The target was a ChsH2 C-terminal OB-fold domain-containing protein from Actinomycetota.

Target sequence: MPDPRPQVDTSEGPLVVGVKCRSCRHPMATPRPVCAACGGQVEEAGFGPTGTVYASTVVRIAVGDRTPPYALAYVDLDDGPRILAHVAGAEVSAPAVESRVRLLAPRDGDVVVEVVA

Starting nanobody, numbered sequentially along the chain: EVQLVESGGRLVRTGGSLRLSCAASGDTSSISSLGWFRQAPGKEREVVAEISRRSDRTWHADFVKGRFTISRDNAKNTVYLQMNSLKPEDTAVYYCAASIRLGGNDWQLHWGQGTQVTVSS

Predicted complex (target, then binder):
């Protein structure tokens, strides 16, 4: 099964590798053959490494293979898509909305961010 | 609402330089990124360069790398396109565009009216 999660390339610093529409500039966190918004041609794009927390929570009940507690956040990458990420070092409290974060190397295929200054 | 006003387009000779400006006004806080597109006669509009509002990350199309540079002045809410080593192929109407996140994965482009650049032999 193809992995549906965004892929993070660390070769020149952590960036989510997806596509961006050449016409409407819609950013997409995963590769697609055409733009999901307008059907136009797409080009490869990297997004991040920084972004802003849109929403966050601490997961306290086991779901799948992950061991609670752990924090998740929806992150709006700068000029990029909204992604779901684990928040490193935030096992007991989730970061506040509007917190600034940066991408880290992925962990077990999961996108990981950490709060910055 | 966002308004974008381009300026600086004119006739220049091959090898010349030109700087385009795009002044943004209105609700500029909603802008995720600003960019330049161009449309030559008989061709589709194509993206030239883009700059993030929140960071200094830039992107340039391969056909302009080394010749064009996008930049901005946050105090003036203005984005620039410095165009060097101009070629007749660069003749086009140049449009400023703002990418605005509406919610979730909904995005909207807002366009300026365009400015004509003509590069003579």
């Amino acid at each position: 099964m193809p992995d549906p999660r965004p892929q993070v390339d660390t070769s020149e610093g952590p960036l989510v590798v997806g596509v961006k529409c050449r016409s409407c500039r819609h950013p997409m966190a995963t590769p697609r053959p055409v733009c999901a918004a307008c059907g136009g041609q797409v080009e490869e794009a990297g997004f991040g490494p920084t972004g802003t927390v849109y929403a966050s929570t601490v997961v306290r009940i086991a779901v799948g293979d992950r061991t609670p507690p752990y924090a998740l956040a929806y992150v709006d990458l700068d000029d990029g898509p909204r992604i779901l990420a684990h928040v490193a070092g935030a096992e007991v409290s989730a970061p506040a909305v509007e917190s600034r974060v940066r991408l880290l190397a992925p962990r077990d295929g999961d996108v990981v961010v950490e709060v910055v200054a | 609402e966002v308004q974008l006003v381009e300026s600086g387009g004119r006739l220049v000779r091959t090898g010349g330089s030109l700087r385009l400006s795009c002044a943004a006004s209105g609700d500029t806080s909603s802008i995720s990124s600003l960019g330049w597109f161009r449309q030559a006669p008989g061709k589709e509009r194509e993206v030239v360069a883009e700059i993030s509002r929140r960071s200094d990350r830039t992107w340039h199309a391969d056909f302009v790398k080394g010749r064009f540079t996008i930049s901005r002045d946050n105090a003036k809410n203005t984005v620039y396109l410095q165009m060097n080593s101009l070629k007749p192929e660069d003749t086009a109407v140049y449009y400023c565009a703002a990418s605005i996140r509406l919610g979730g994965n909904d995005w909207q482009l807002h366009w300026g009216q365009g400015t004509q650049v003509t590069v003579s032999s």

All structures and effects on binding were computed, and none was tested by experiment.

Variant 1, Ser55Arg + Arg57Thr + Ser99Gln, was strongly disfavored by the calculation relative to the starting design, which remained the incumbent. In the binder's CDR2, Arg57 had hydrogen-bonded to the backbone of target Gly46 and Gly48, while Ser55 and CDR3's Ser99 only grazed the target. Threonine may have been too short to keep those bonds, but the variant could not be placed reliably.

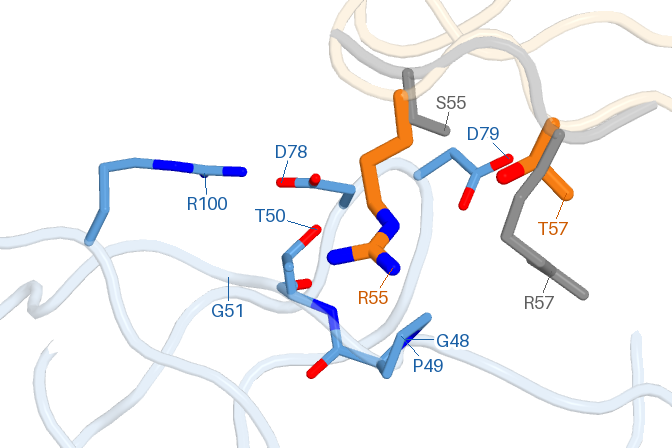
Arg57Thr and Ser55Arg laid onto the earlier pose near target Gly48, Asp78 and Asp79, with old side chains gray, new ones orange and target residues blue. Each close-up shows one of several predicted models, with close polar atoms joined by dashes; the text counts only contacts that most of the models share.

Variant 2, Ser32Asp + Ser52Gly + Asn105Gly, came out about level with the incumbent and was not kept. Asp32 in CDR1 brought a negative charge near target Asp79, and Gly52 in CDR2 gave up serine's packing on that residue. Position 105 in CDR3 stayed in marginal contact. These changes apparently cost little or offset one another.

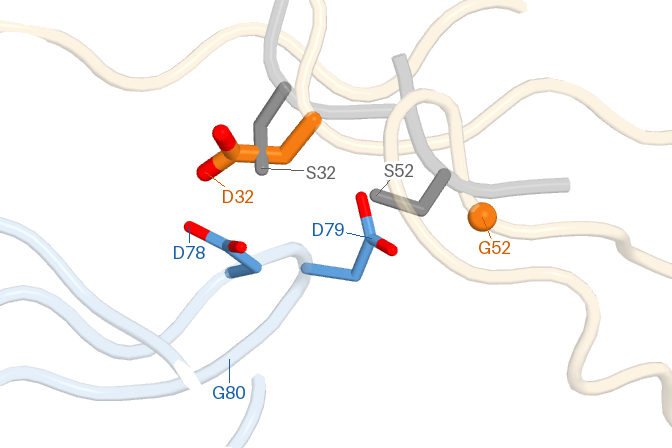
Ser32Asp and Ser52Gly beside target Asp78, Asp79 and Gly80.

Variant 3 carried Arg101Asn + Gly104Ala, and the calculation disfavored it. Arg101 in CDR3 had formed a salt bridge with target Asp76 and a hydrogen bond to the backbone of target Gly80, whereas Gly104 had little contact. No dependable binding mode emerged, plausibly because asparagine lacks arginine's charge and reach.

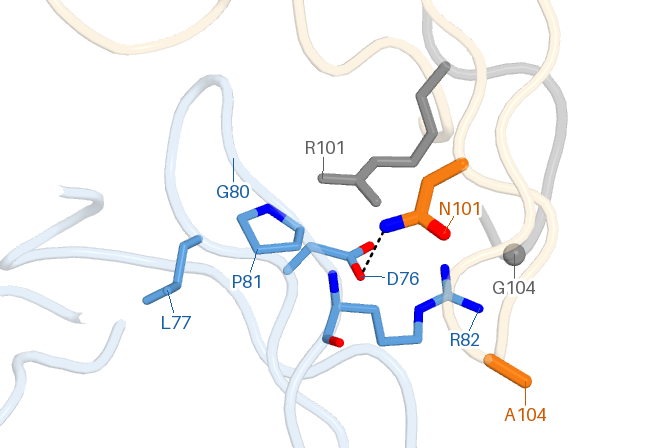
Arg101Asn and Gly104Ala near target Asp76, Gly80 and Arg82.

Variant 4, Ser33Gly + Arg54Asn, was strongly disfavored. It removed the salt bridge between CDR2's Arg54 and target Asp78, and glycine at the lightly contacting position 33 may have loosened CDR1. The modeled complex was too uncertain to test either explanation.

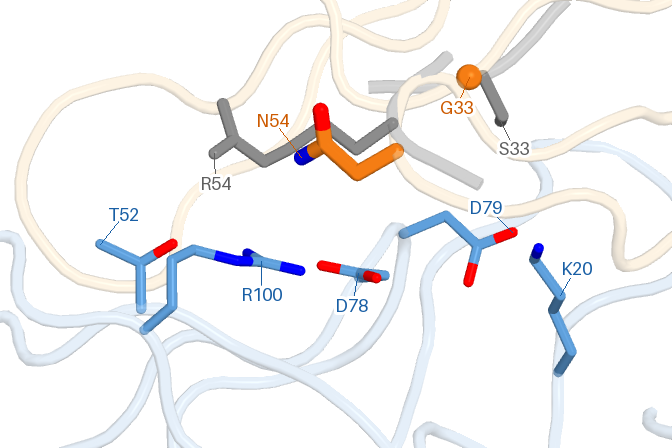
Arg54Asn and Ser33Gly near target Lys20, Asp78 and Asp79.

Variant 5, Leu34Met + Trp107Phe, was favored by the calculation and became the incumbent. In CDR3, Trp107 had rested against target His26 and Pro27, and the smaller phenylalanine kept the proline contact. Position 34 in CDR1 had no persistent contact before or after. Elsewhere, binder Glu50 gained packing on target Arg25, binder Asn105 gained packing on target Pro81, and binder Arg54 hydrogen-bonded to target Thr52. The benefit may have come from this wider settling, though neither mutation was tried alone.

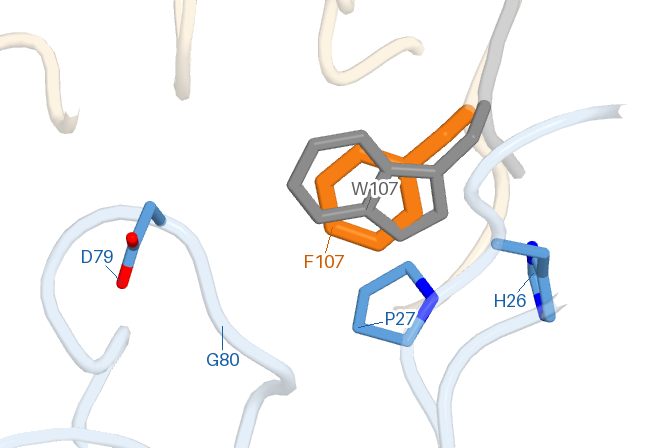
Trp107Phe beside target His26 and Pro27.

Variant 6, Arg101Phe + Asp106Tyr, was strongly disfavored against the new incumbent. Phe101 only brushed target Asp76, losing the salt bridge and the bond to the target's Gly80 backbone, and Tyr106 in CDR3 found no steady partner. The recently gained contacts of binder Glu50 and Arg54 also disappeared. Together with variant 3, this suggested that position 101 needed a positive hydrogen-bond donor.

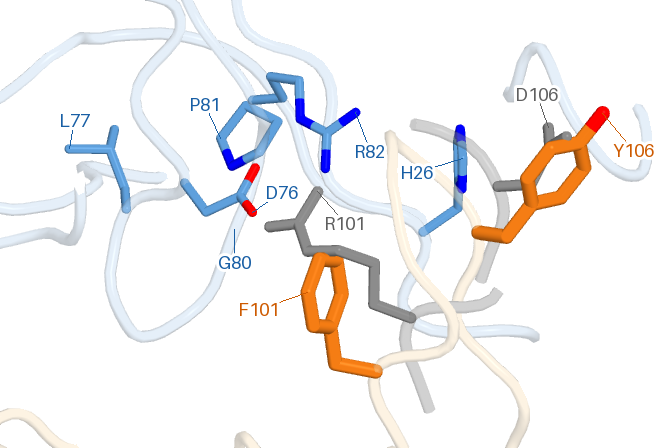
Arg101Phe and Asp106Tyr near target His26, Asp76 and Gly80.

For variant 7, Ser52Arg + Arg54Ser, the calculation showed no clear preference, so the incumbent stayed. Arg52 formed a salt bridge with target Asp79 and bonded to the backbone of target Gly46, but sat near the target's positive Lys20. Ser54 still lay against target Asp78 but lost the bond to target Thr52. Moving the arginine within CDR2 seemed an even trade.

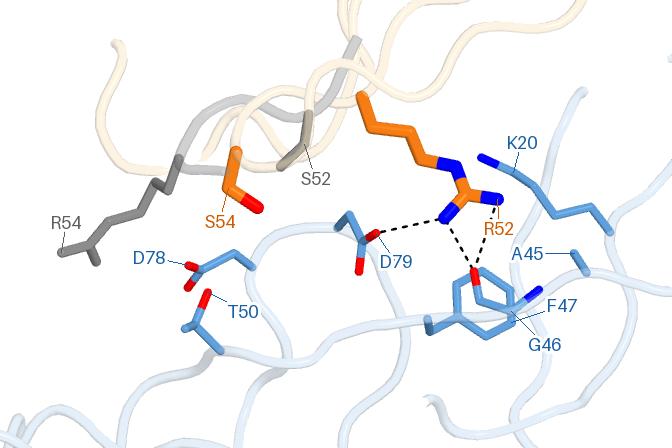
Ser52Arg and Arg54Ser near target Lys20, Gly46, Asp78 and Asp79.

Variant 8, Ser52Arg + Ser55Asp + Arg57Tyr, was disfavored by a wide margin. It replaced the arginine that held the backbone of target Gly46 and Gly48, and put an acid where binder Ser55 had touched target Asp78. Lost hydrogen bonds and charge repulsion were both plausible causes, but there was no trustworthy complex to inspect.

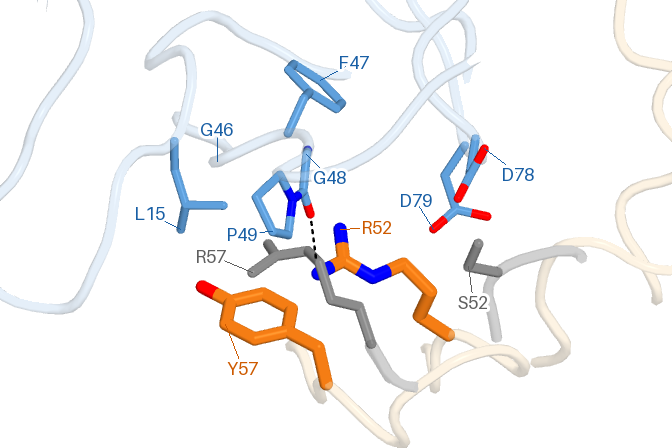
Ser52Arg and Arg57Tyr near target Leu15, Gly46, Gly48 and Asp79.

Variant 9 combined Ser52Arg + Arg54His + Phe107Met and was disfavored. Arg52 again paired with target Asp79, and Met107 kept the contact with target Pro27. However, His54 lost the bond to target Thr52, binder Arg57 released target Gly46, and binder Val47 and Glu50 no longer packed against target Arg25. These losses may have outweighed the new salt bridge.

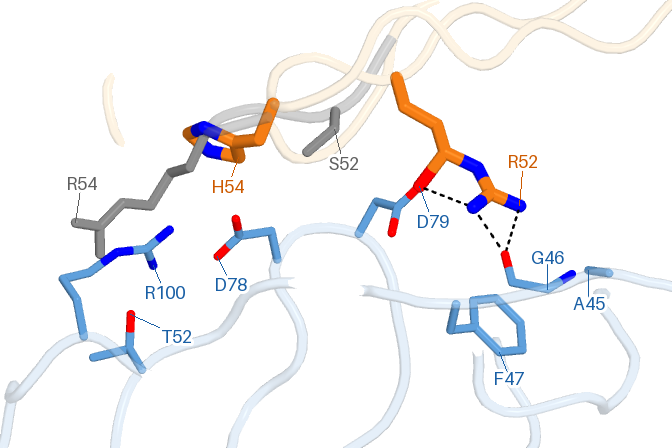
Ser52Arg and Arg54His near target Gly46, Thr52, Asp78 and Asp79.

Variant 10, Ser55Ala + Asn105Tyr + Leu109Ile, was strongly disfavored. In the incumbent's CDR3, Asn105 fitted against target Pro81 and Arg82 and bonded to the latter's backbone, while Leu109 covered target Cys24 and Arg25. Bulky tyrosine or differently branched isoleucine could have spoiled that fit, but the variant's placement was too uncertain to say.

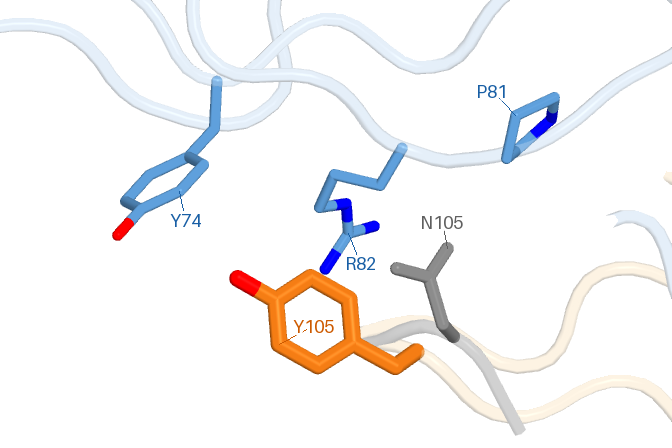
Asn105Tyr near target Tyr74, Pro81 and Arg82.

Variant 11 introduced Gly104Ala + Phe107Ile, which the calculation disfavored. Ala104 added packing on target Arg82, but Ile107 only skimmed the target from Cys24 to Pro27, and binder Arg54 lost its bond to target Thr52. Aromatic rings stack well on proline, so losing the ring may have cost more than the methyl group gained.

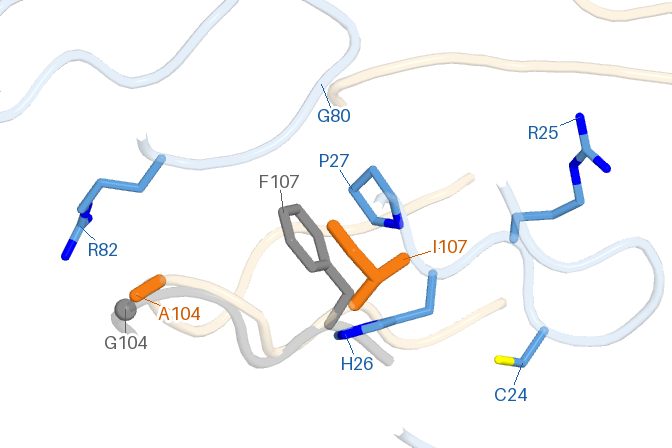
Phe107Ile and Gly104Ala near target His26, Pro27 and Arg82.

Variant 12, Ser33Tyr + Phe107Leu, was heavily disfavored. Where serine had hardly reached, Tyr33 pressed against target Lys20, Arg25 and Asp79 and bonded to the Arg25 backbone. Leu107 contacted target Pro27 and Gly80, while binder Asn105 lost its packing on target Pro81. These contacts did not explain so large a setback.

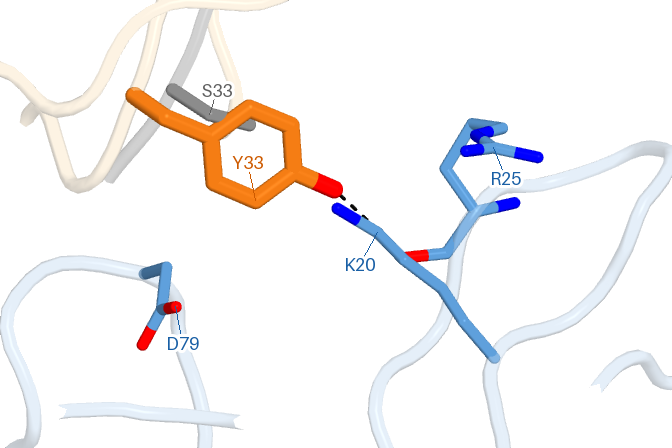
Ser33Tyr among target Lys20, Arg25 and Asp79.

Variant 13 carried Ser32Ala + Ser52Gly + Ser99Leu, and the calculation favored it, making it the incumbent. Ser99 had lacked a stable contact, whereas Leu99 packed against target Arg25, whose long hydrocarbon stem suits a nonpolar neighbor. Ala32 and Gly52 touched target Asp79 only lightly, but the binder's Arg53 backbone and Ser55 gained hydrogen bonds to it. Glycine may have let CDR2 settle closer, although it had brought no net gain in variant 2, and the credit could not be divided.

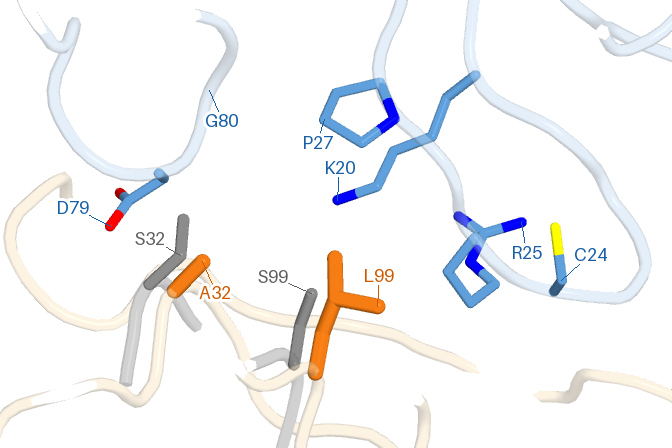
Ser32Ala and Ser99Leu near target Lys20, Arg25 and Asp79.

Variant 14, Ser55Thr + Asp56Gly, was favored, and both CDR2 mutations were carried forward. Thr55 kept serine's hydrogen bonds to target Asp79 and added packing on target Asp78 and Asp79. Asp56 had made no lasting contact, and Gly56 only grazed the target. The extra methyl group, the removal of an acid near an acidic loop, or both may have helped.

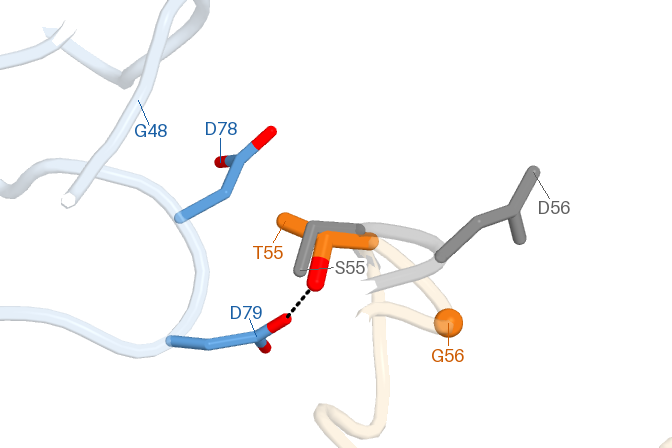
Ser55Thr and Asp56Gly near target Gly48, Asp78 and Asp79.

Variant 15, Arg54Asn + Trp59Asp + Phe107Val, was disfavored. Asn54 lost the salt bridge to target Asp78. In CDR2, Trp59 had packed against and hydrogen-bonded to target Glu43, where Asp59 now placed a like charge. Val107 contacted target His26 and Pro27, but binder Arg101 lost its salt bridge to target Asp76. Poorer charge matching was a likely cause.

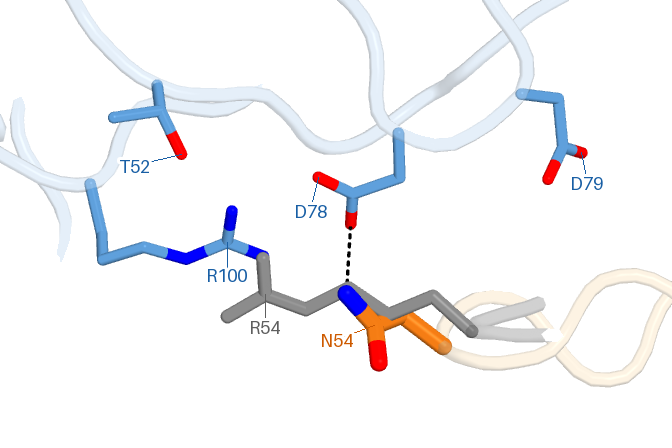
Arg54Asn near target Thr52, Asp78, Asp79 and Arg100.

Variant 16, Thr55Gly + Arg57Tyr + Phe107Leu, was strongly disfavored. It removed the hydroxyl bonded to target Asp79, the arginine bonded to target Gly48 and the ring on target Pro27. Any of these could have mattered, and no credible binding arrangement was found.

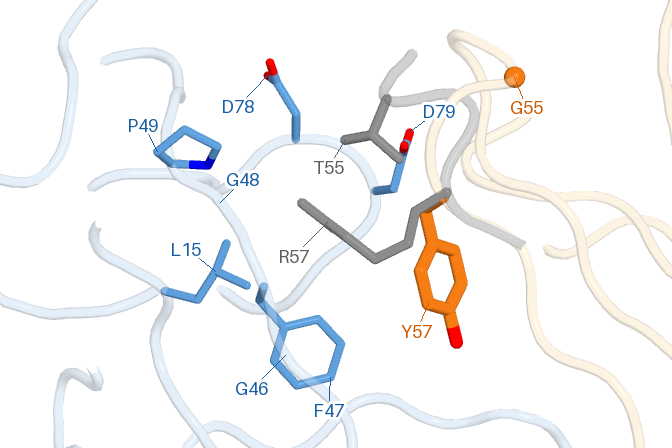
Arg57Tyr and Thr55Gly laid onto the earlier pose near target Gly48, Asp78 and Asp79.

The best design was variant 14, which the calculation strongly favored over the start and whose interface was predicted with confidence. It carried Ser32Ala + Leu34Met + Ser52Gly + Ser55Thr + Asp56Gly + Ser99Leu + Trp107Phe.

Final sequence: EVQLVESGGRLVRTGGSLRLSCAASGDTSSIASMGWFRQAPGKEREVVAEIGRRTGRTWHADFVKGRFTISRDNAKNTVYLQMNSLKPEDTAVYYCAALIRLGGNDFQLHWGQGTQVTVSS

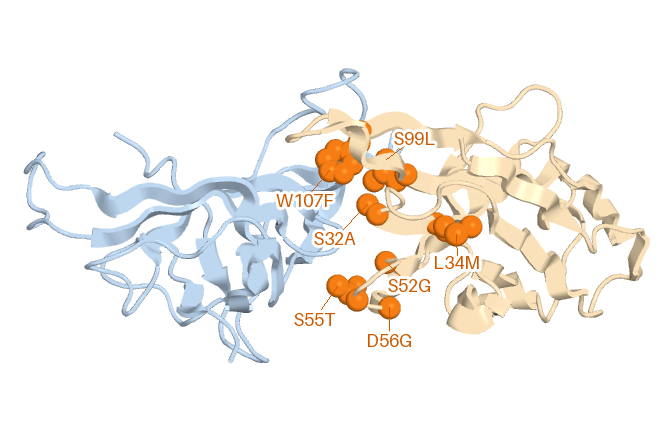
The final complex, with the target pale blue, the binder pale orange and side chains that differ from the start as orange spheres.

Overall, the predictions favored a binder that met the target's acidic stretch with positive charge and hydrogen-bond donors: Arg101 on target Asp76, Arg54 on target Asp78, and Thr55 with the neighboring CDR2 backbone on target Asp79. Small, neutral residues at binder positions 32, 52 and 56 accompanied that fit. Binder Arg57 held the target backbone at Gly48, and binder Trp59 engaged target Glu43. The target's basic Lys20 and Arg25 paired with binder Glu50, and Arg25 was also surrounded by the binder's nonpolar Leu99, Leu109 and framework residues Phe37 and Val47. Phenylalanine at binder position 107 suited target Pro27, and asparagine at 105 suited target Pro81 and Arg82.

The predictions went against variants that replaced binder Arg57 or Arg101, put an acid at 55 or 59, put tyrosine at 33 or 105, or removed the aromatic ring at 107. Every variant combined mutations, so these preferences for single positions remained inferences.